# Design review: a nanobody against a Perkinsus BAG domain protein

The target is a BAG domain-containing protein from Perkinsus, possibly just one domain of it. The site is helical, with exposed phenylalanines among many charged side chains. All structures and outcomes here come from a structural model and remain unverified predictions.

Target sequence: MSALSQETCGALEELDRQLADIEAEVRQVEGELDSGCLTPERAQHVLAQVEARLDKLQFRGIDEIETGNLHSGKETAKYARKELVRRAEQLSQKIESIFRHLHAAA

Starting nanobody: EVQLVESGGGLVQPGGSLRLSCAASDYDISISSMGWYRQAPGKGREFVAAITRRGTTNYADSVKGRFTISRDNSKNTVYLQMNSLRAEDTAVYYCAALGSRSSSGFYWGQGTQVTVSS

Residues are numbered sequentially along each chain, without an antibody scheme. At the start, binder S33, A50, L98 and F106 surround target F59, together with framework residues Y37 and F47. In CDR2, binder R53 and R54 form salt bridges with target E51 and E96. Each variant makes its swaps in the incumbent, the best design so far, and is compared with it.

1. Introduced into the binder, M34L/S104D improves the predicted affinity. Position 34 in CDR1 only grazes target F59 before and after, as position 104 in CDR3 does target R81 and V85. Binder Y37 gains packing on target D63, while binder R53 loses a hydrogen bond to target S92. An acid near R81 may be favorable, but the contacts give no clear explanation. This variant becomes the incumbent.

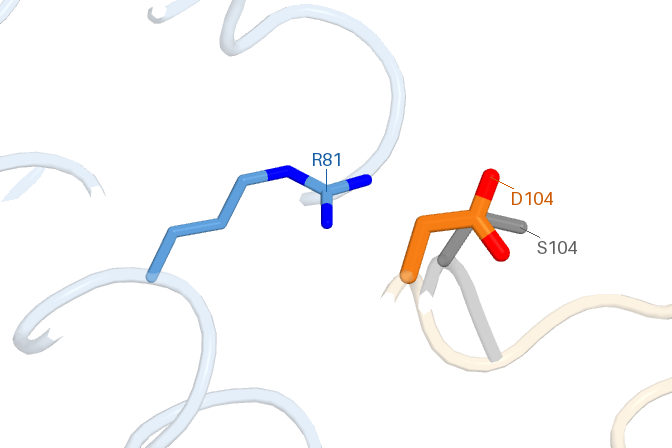
S104D near target R81, with the old side chain gray, the new one orange and target residues blue. The close-ups each come from a single predicted structure, whose polar contacts are dashed; some don't hold up in repeat predictions, and the text doesn't count them.

2. The G99S/F106Y variant is predicted to bind less strongly. In CDR3, the tyrosine hydrogen-bonds to the backbone of target Q58 and rests on D63, but gives up the phenylalanine's packing on target F59. Position 99 stays marginal to target E89, although binder S100 now bonds to that residue. The new polar contacts may not repay the lost aromatic one. Neither swap is kept.

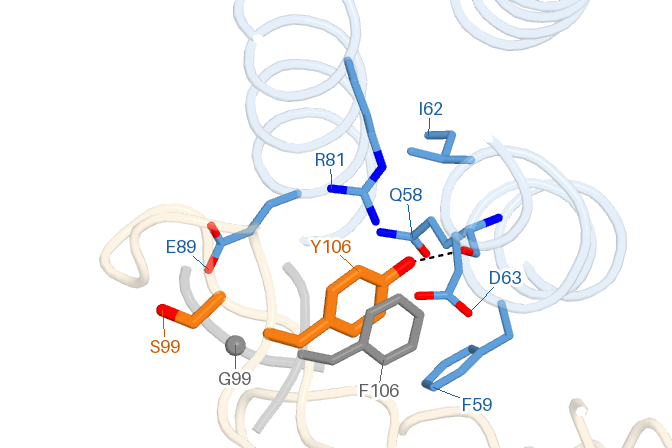
F106Y and G99S with target Q58, F59, I62, D63, R81 and E89.

3. Bottom line on T56E/F106N: much poorer predicted binding. The model cannot place this variant reliably, so its contacts are unknown. Binder T56 in CDR2 previously lay against target A52, and binder F106 against target F59. Losing the ring or bringing an acid toward an acidic stretch of helix could each be costly. Both are dropped.

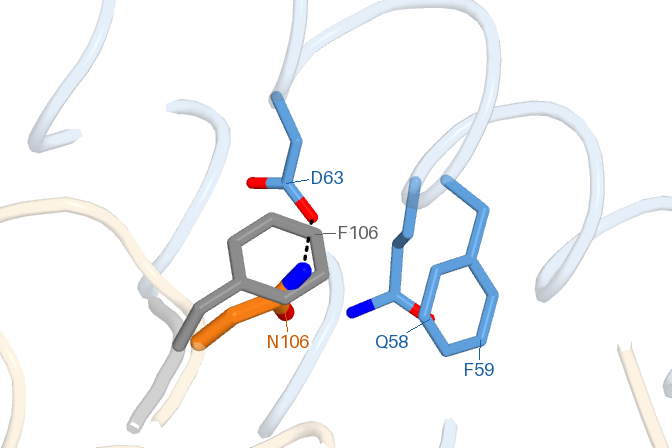
F106N with target Q58, F59 and D63.

4. T52N/S103P: a better binder, by prediction. Where the CDR2 threonine only packed on target D55, the asparagine also hydrogen-bonds to D55 and E51, its amide being a suitable donor for carboxylates. The proline stays at the fringe of target R81 and may stiffen CDR3. Binder S100 gains a bond to target E89, and binder S33 loses one to D55. The credit cannot be divided, and both swaps enter the incumbent.

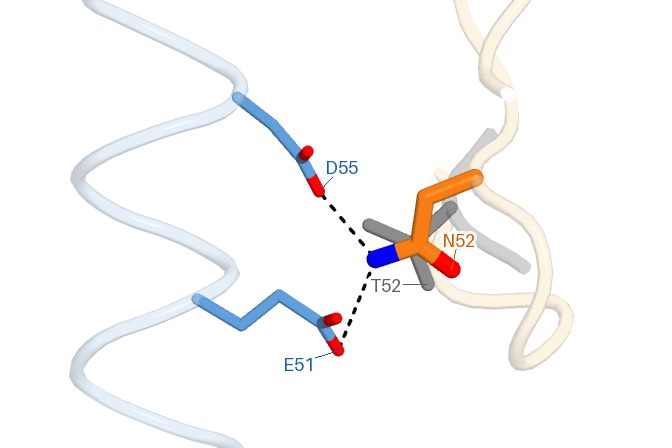
T52N with target E51 and D55.

5. Benchmarked against the incumbent, I29V/S100A ranks far lower for predicted binding. Position 29 in CDR1 has no stable target contact with either side chain. Binder S100 bonded to target E89 through both backbone and side chain, whereas alanine scarcely reaches it. That is the visible loss, but it need not be the cause, since the smaller residue at 29 could also alter its own loop. The incumbent stays.

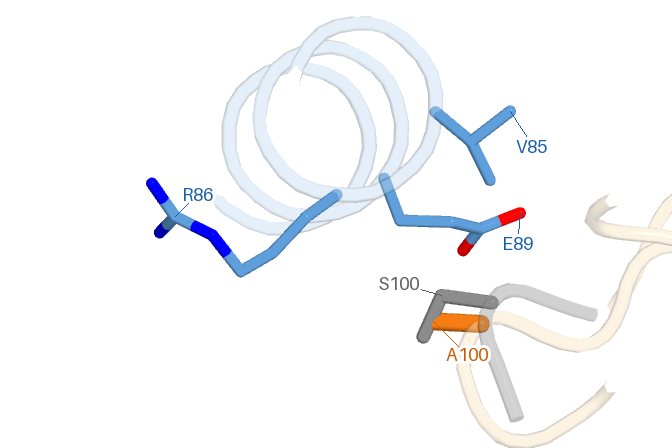
S100A with target V85, R86 and E89.

6. Introduced into the binder, S33I/S100G severely compromises the expected affinity. No dependable pose emerges. In the incumbent, S33 in CDR1 lies against target F59, where a bulky, branched isoleucine may not fit. Glycine removes the hydroxyl that bonded to target E89 and could loosen CDR3. Both swaps are discarded.

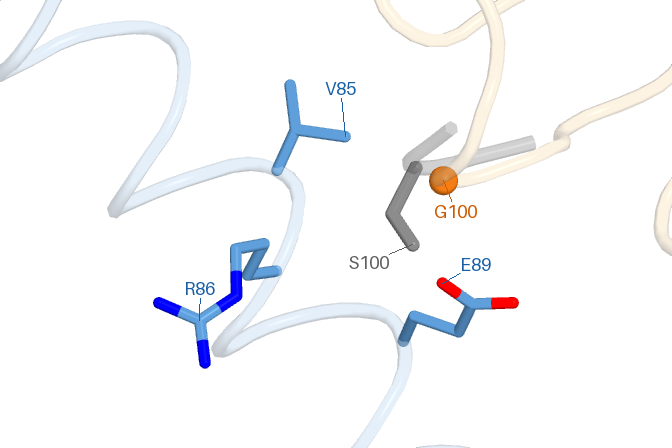
S100G laid onto the earlier design's pose, with target V85, R86 and E89.

7. The G35Q/P103I variant is expected to bind far less strongly. Binder G35 and P103 were only in slight contact with target F59 and R81 respectively, and the variant has no trustworthy pose. Glutamine may fill space that F59 needs, and isoleucine removes the proline's backbone restraint. Neither is retained.

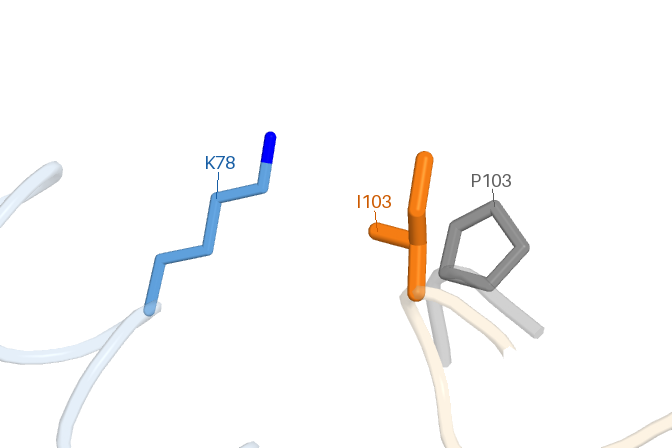
P103I laid onto the earlier design's pose, with target K78.

8. Bottom line on S33T/T56V: much weaker modelled binding. Threonine 33 keeps the packing on target F59 and adds a hydrogen bond to target D55. Valine 56 brushes target A52, where the incumbent's threonine has no lasting contact. These changes look harmless and do not explain the drop. The incumbent is unchanged.

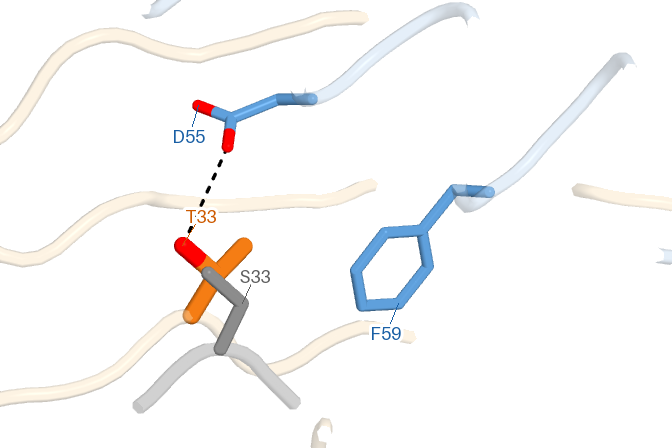
S33T with target D55 and F59.

9. A50E/D104E: a much worse binder, as modelled. Its placement on the target is uncertain. Binder A50 in CDR2 packed on target F59, so glutamate plausibly pushes bulk and charge into a snug nonpolar contact close to target D55. The other swap lengthens a residue whose backbone bonded to target R81. Both are set aside.

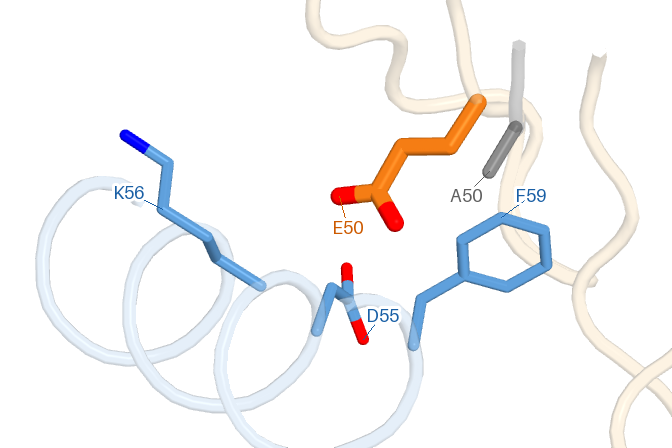
A50E with target D55, K56 and F59.

10. Set against the incumbent, L34M/N52T/P103D ranks far lower for computed binding. Restoring threonine 52 removes the hydrogen bonds to target E51 and D55, though binder S33 recovers its own to D55. Methionine 34 still only grazes target F59, and position 103 trades a faint contact with target R81 for one with K82. The result fits a role for the asparagine, the proline or both, without isolating either. None of the three is kept.

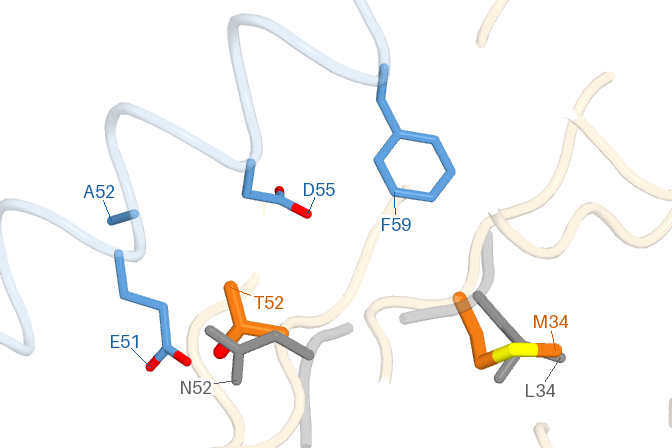
N52T and L34M with target E51, A52, D55 and F59.

11. Introduced together, L98T/D104W/G105E sharply reduces the predicted affinity. The pose shifts. Tryptophan packs on target L57, Q58, I62, I65, L84 and V85 and bonds to the Q58 backbone, replacing the aspartate's backbone bond to target R81. However, threonine 98 loses the leucine's packing on target Q58 and F59, glutamate 105 finds no partner, and binder R53 no longer packs on target E96. The new hydrophobic patch seems to come at the expense of the original fit. The incumbent stands.

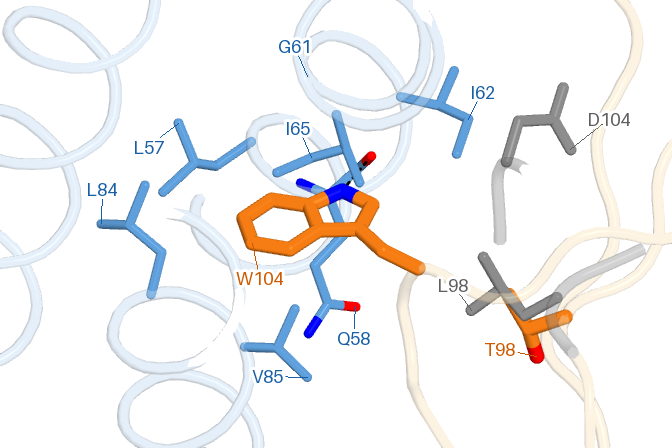
D104W and L98T, with the old binder laid onto the new pose, beside target L57, Q58, G61, I62, I65, L84 and V85.

12. The S33A/A50R/N52T variant is predicted to bind much less strongly. The model settles on no reliable pose. Binder S33 and A50 both lay against target F59, and binder N52 bonded to target E51 and D55. Arginine at 50 fares badly as glutamate did, which suggests a problem of size more than sign of charge, though neither was tried alone. All three swaps are dropped.

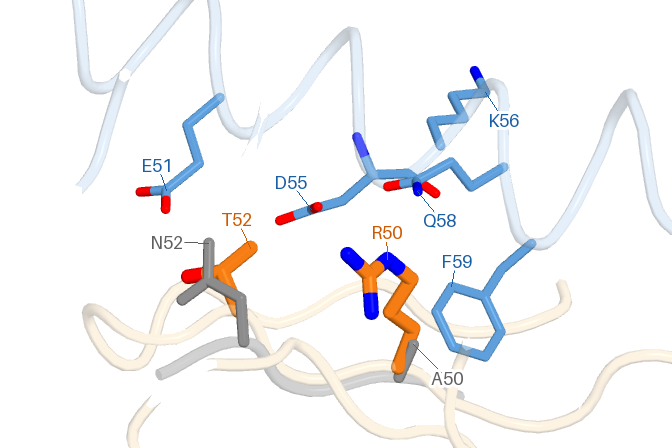
A50R and N52T with target E51, D55, K56, Q58 and F59.

13. Bottom line on N58L/S100A/R101P: improved predicted binding. Leucine 58 in CDR2 extends the asparagine's packing on target K56 to R60, probably using the nonpolar stems of those basic side chains. Alanine 100 gives up the bonds to target E89, so they are evidently dispensable in this setting. Position 101 stays clear of the target, but proline may shape CDR3. Binder R53 regains hydrogen bonds to target S92, while binder D104 loses its bond to target R81 and sits near the like charge of target D63. All three swaps join the incumbent.

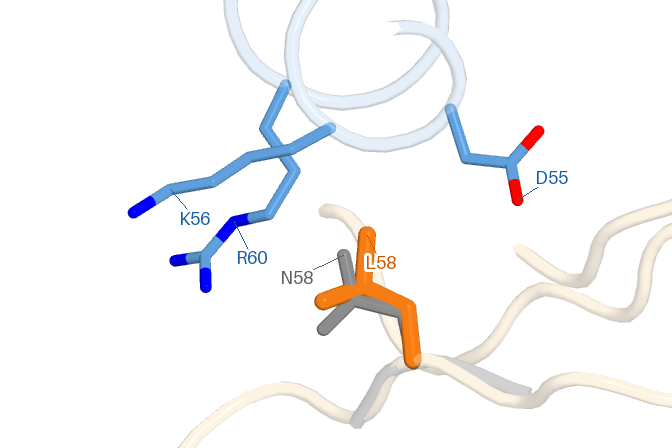
N58L with target D55, K56 and R60.

14. R53K/D104R: predicted to be a worse binder. Binder R53 bridged target E51 and E96 and hydrogen-bonded to S92, whereas lysine merely skims S92 and E96. Positive charge alone seems insufficient, probably because arginine's broad guanidinium group can serve several partners at once. Arginine 104 removes the like-charge pairing with target D63 but only brushes R81 and V85. Neither swap is adopted.

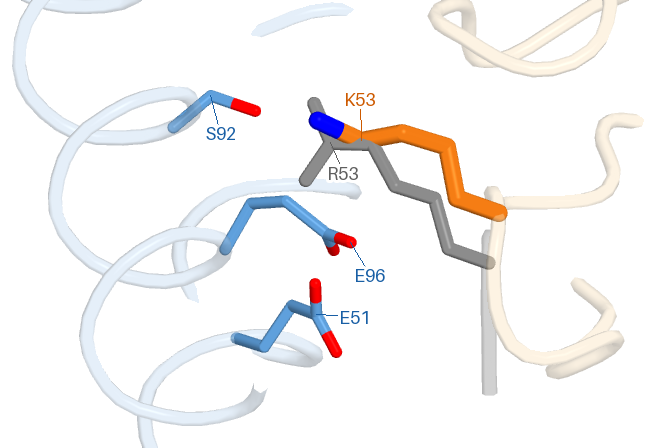
R53K with target E51, S92 and E96.

15. Compared with the incumbent, Y59P/F106P ranks far lower for predicted binding. Proline 106 loses the packing on target F59 and D63, and proline 59 in CDR2 loses a slight contact with target R60. The pose moves, taking binder Y37 off F59 and breaking the salt bridge from binder R45 to D63. A new bridge from binder D104 to target K78 apparently cannot compensate. The prolines may also distort the binder's backbone, and both are rejected.

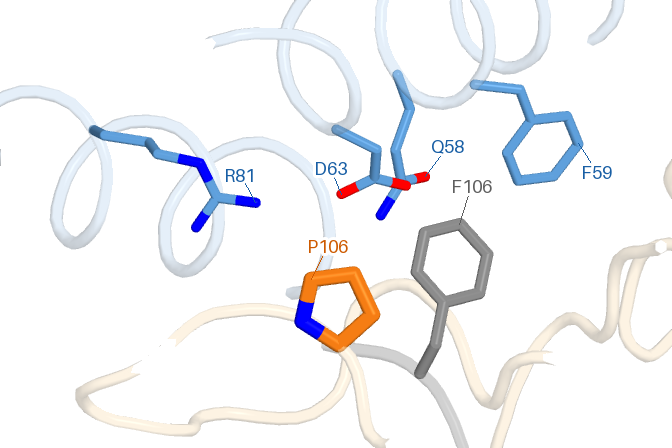
F106P with target Q58, F59, D63 and R81.

16. Introduced into the binder, N52R/T56W greatly lowers the computed affinity. Arginine replaces the asparagine's hydrogen bond to target D55 with salt bridges to E51 and D55 and a bond to S92. Tryptophan packs on target A48 and A52, where threonine hardly touched A52. Binder L58 loses its packing on target R60, but the contacts otherwise look richer and do not account for so large a fall. The incumbent remains.

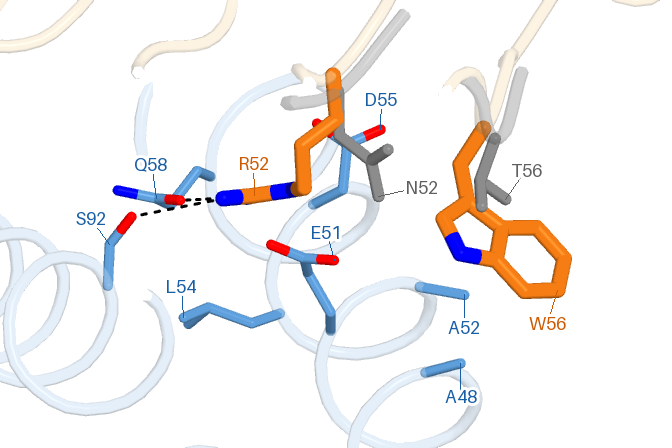
N52R and T56W with target A48, E51, A52, L54, D55, Q58 and S92.

17. The L98P/D104E variant is expected to bind far less strongly. Proline only skims target Q58 and F59, where leucine packed on both, and glutamate 104 makes faint contact with target R81 and V85. Binder N52 also loses its packing on target D55, and binder R53 its bond to the target S92 backbone. As with threonine, shortening residue 98 plausibly leaves F59 poorly covered. Neither swap is carried forward.

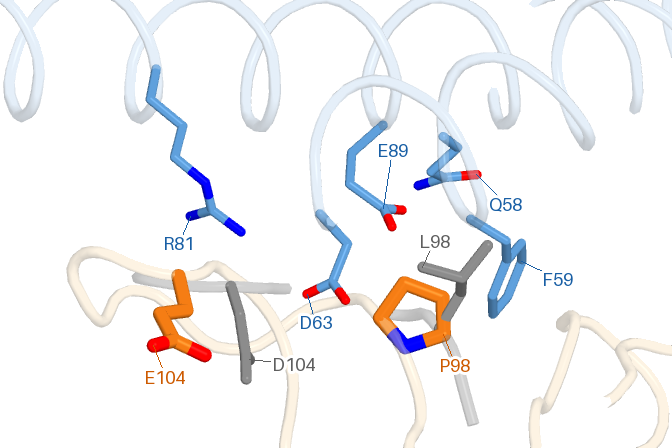
L98P and D104E with target Q58, F59, D63, R81 and E89.

The best design is variant 13, which carries M34L/T52N/N58L/S100A/R101P/S103P/S104D. It is predicted to bind far better than the starting nanobody, with moderate confidence in the modelled interface.

Final sequence: EVQLVESGGGLVQPGGSLRLSCAASDYDISISSLGWYRQAPGKGREFVAAINRRGTTLYADSVKGRFTISRDNSKNTVYLQMNSLRAEDTAVYYCAALGAPSPDGFYWGQGTQVTVSS

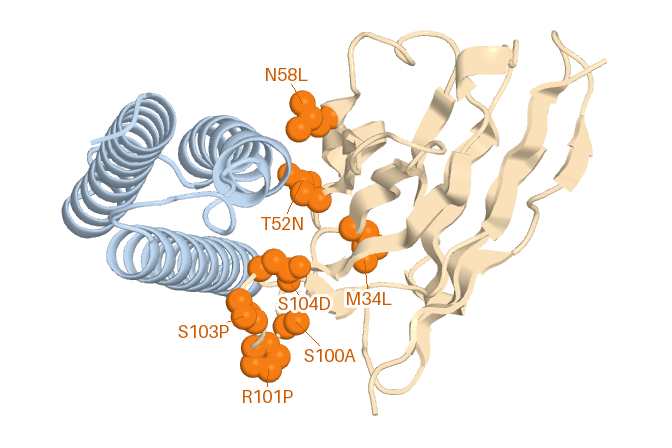
The whole final complex, with the target pale blue, the binder pale orange and side chains that differ from the start as orange spheres.

The predictions favor a binder that encloses target F59, with aromatics at 37, 47 and 106, leucine at 98 and small residues at 33, 35 and 50. For the acidic patch of target E51, D55 and E96, they favor arginines at 53 and 54 and a compact hydrogen-bond donor, asparagine, at 52. The best design also has leucine 58 against target K56 and R60, R45 paired with target D63, and prolines at 101 and 103 in CDR3. Swaps were always tested in combination, and several of these positions were never varied, so the individual preferences are inferences.

The predictions argue against bulk or charge at binder position 50, replacing F106, shortening L98 and exchanging R53 for lysine. Extra contacts are a poor guide on their own, since variants with tryptophan at 104, or arginine at 52 and tryptophan at 56, add them and still have much weaker predicted binding.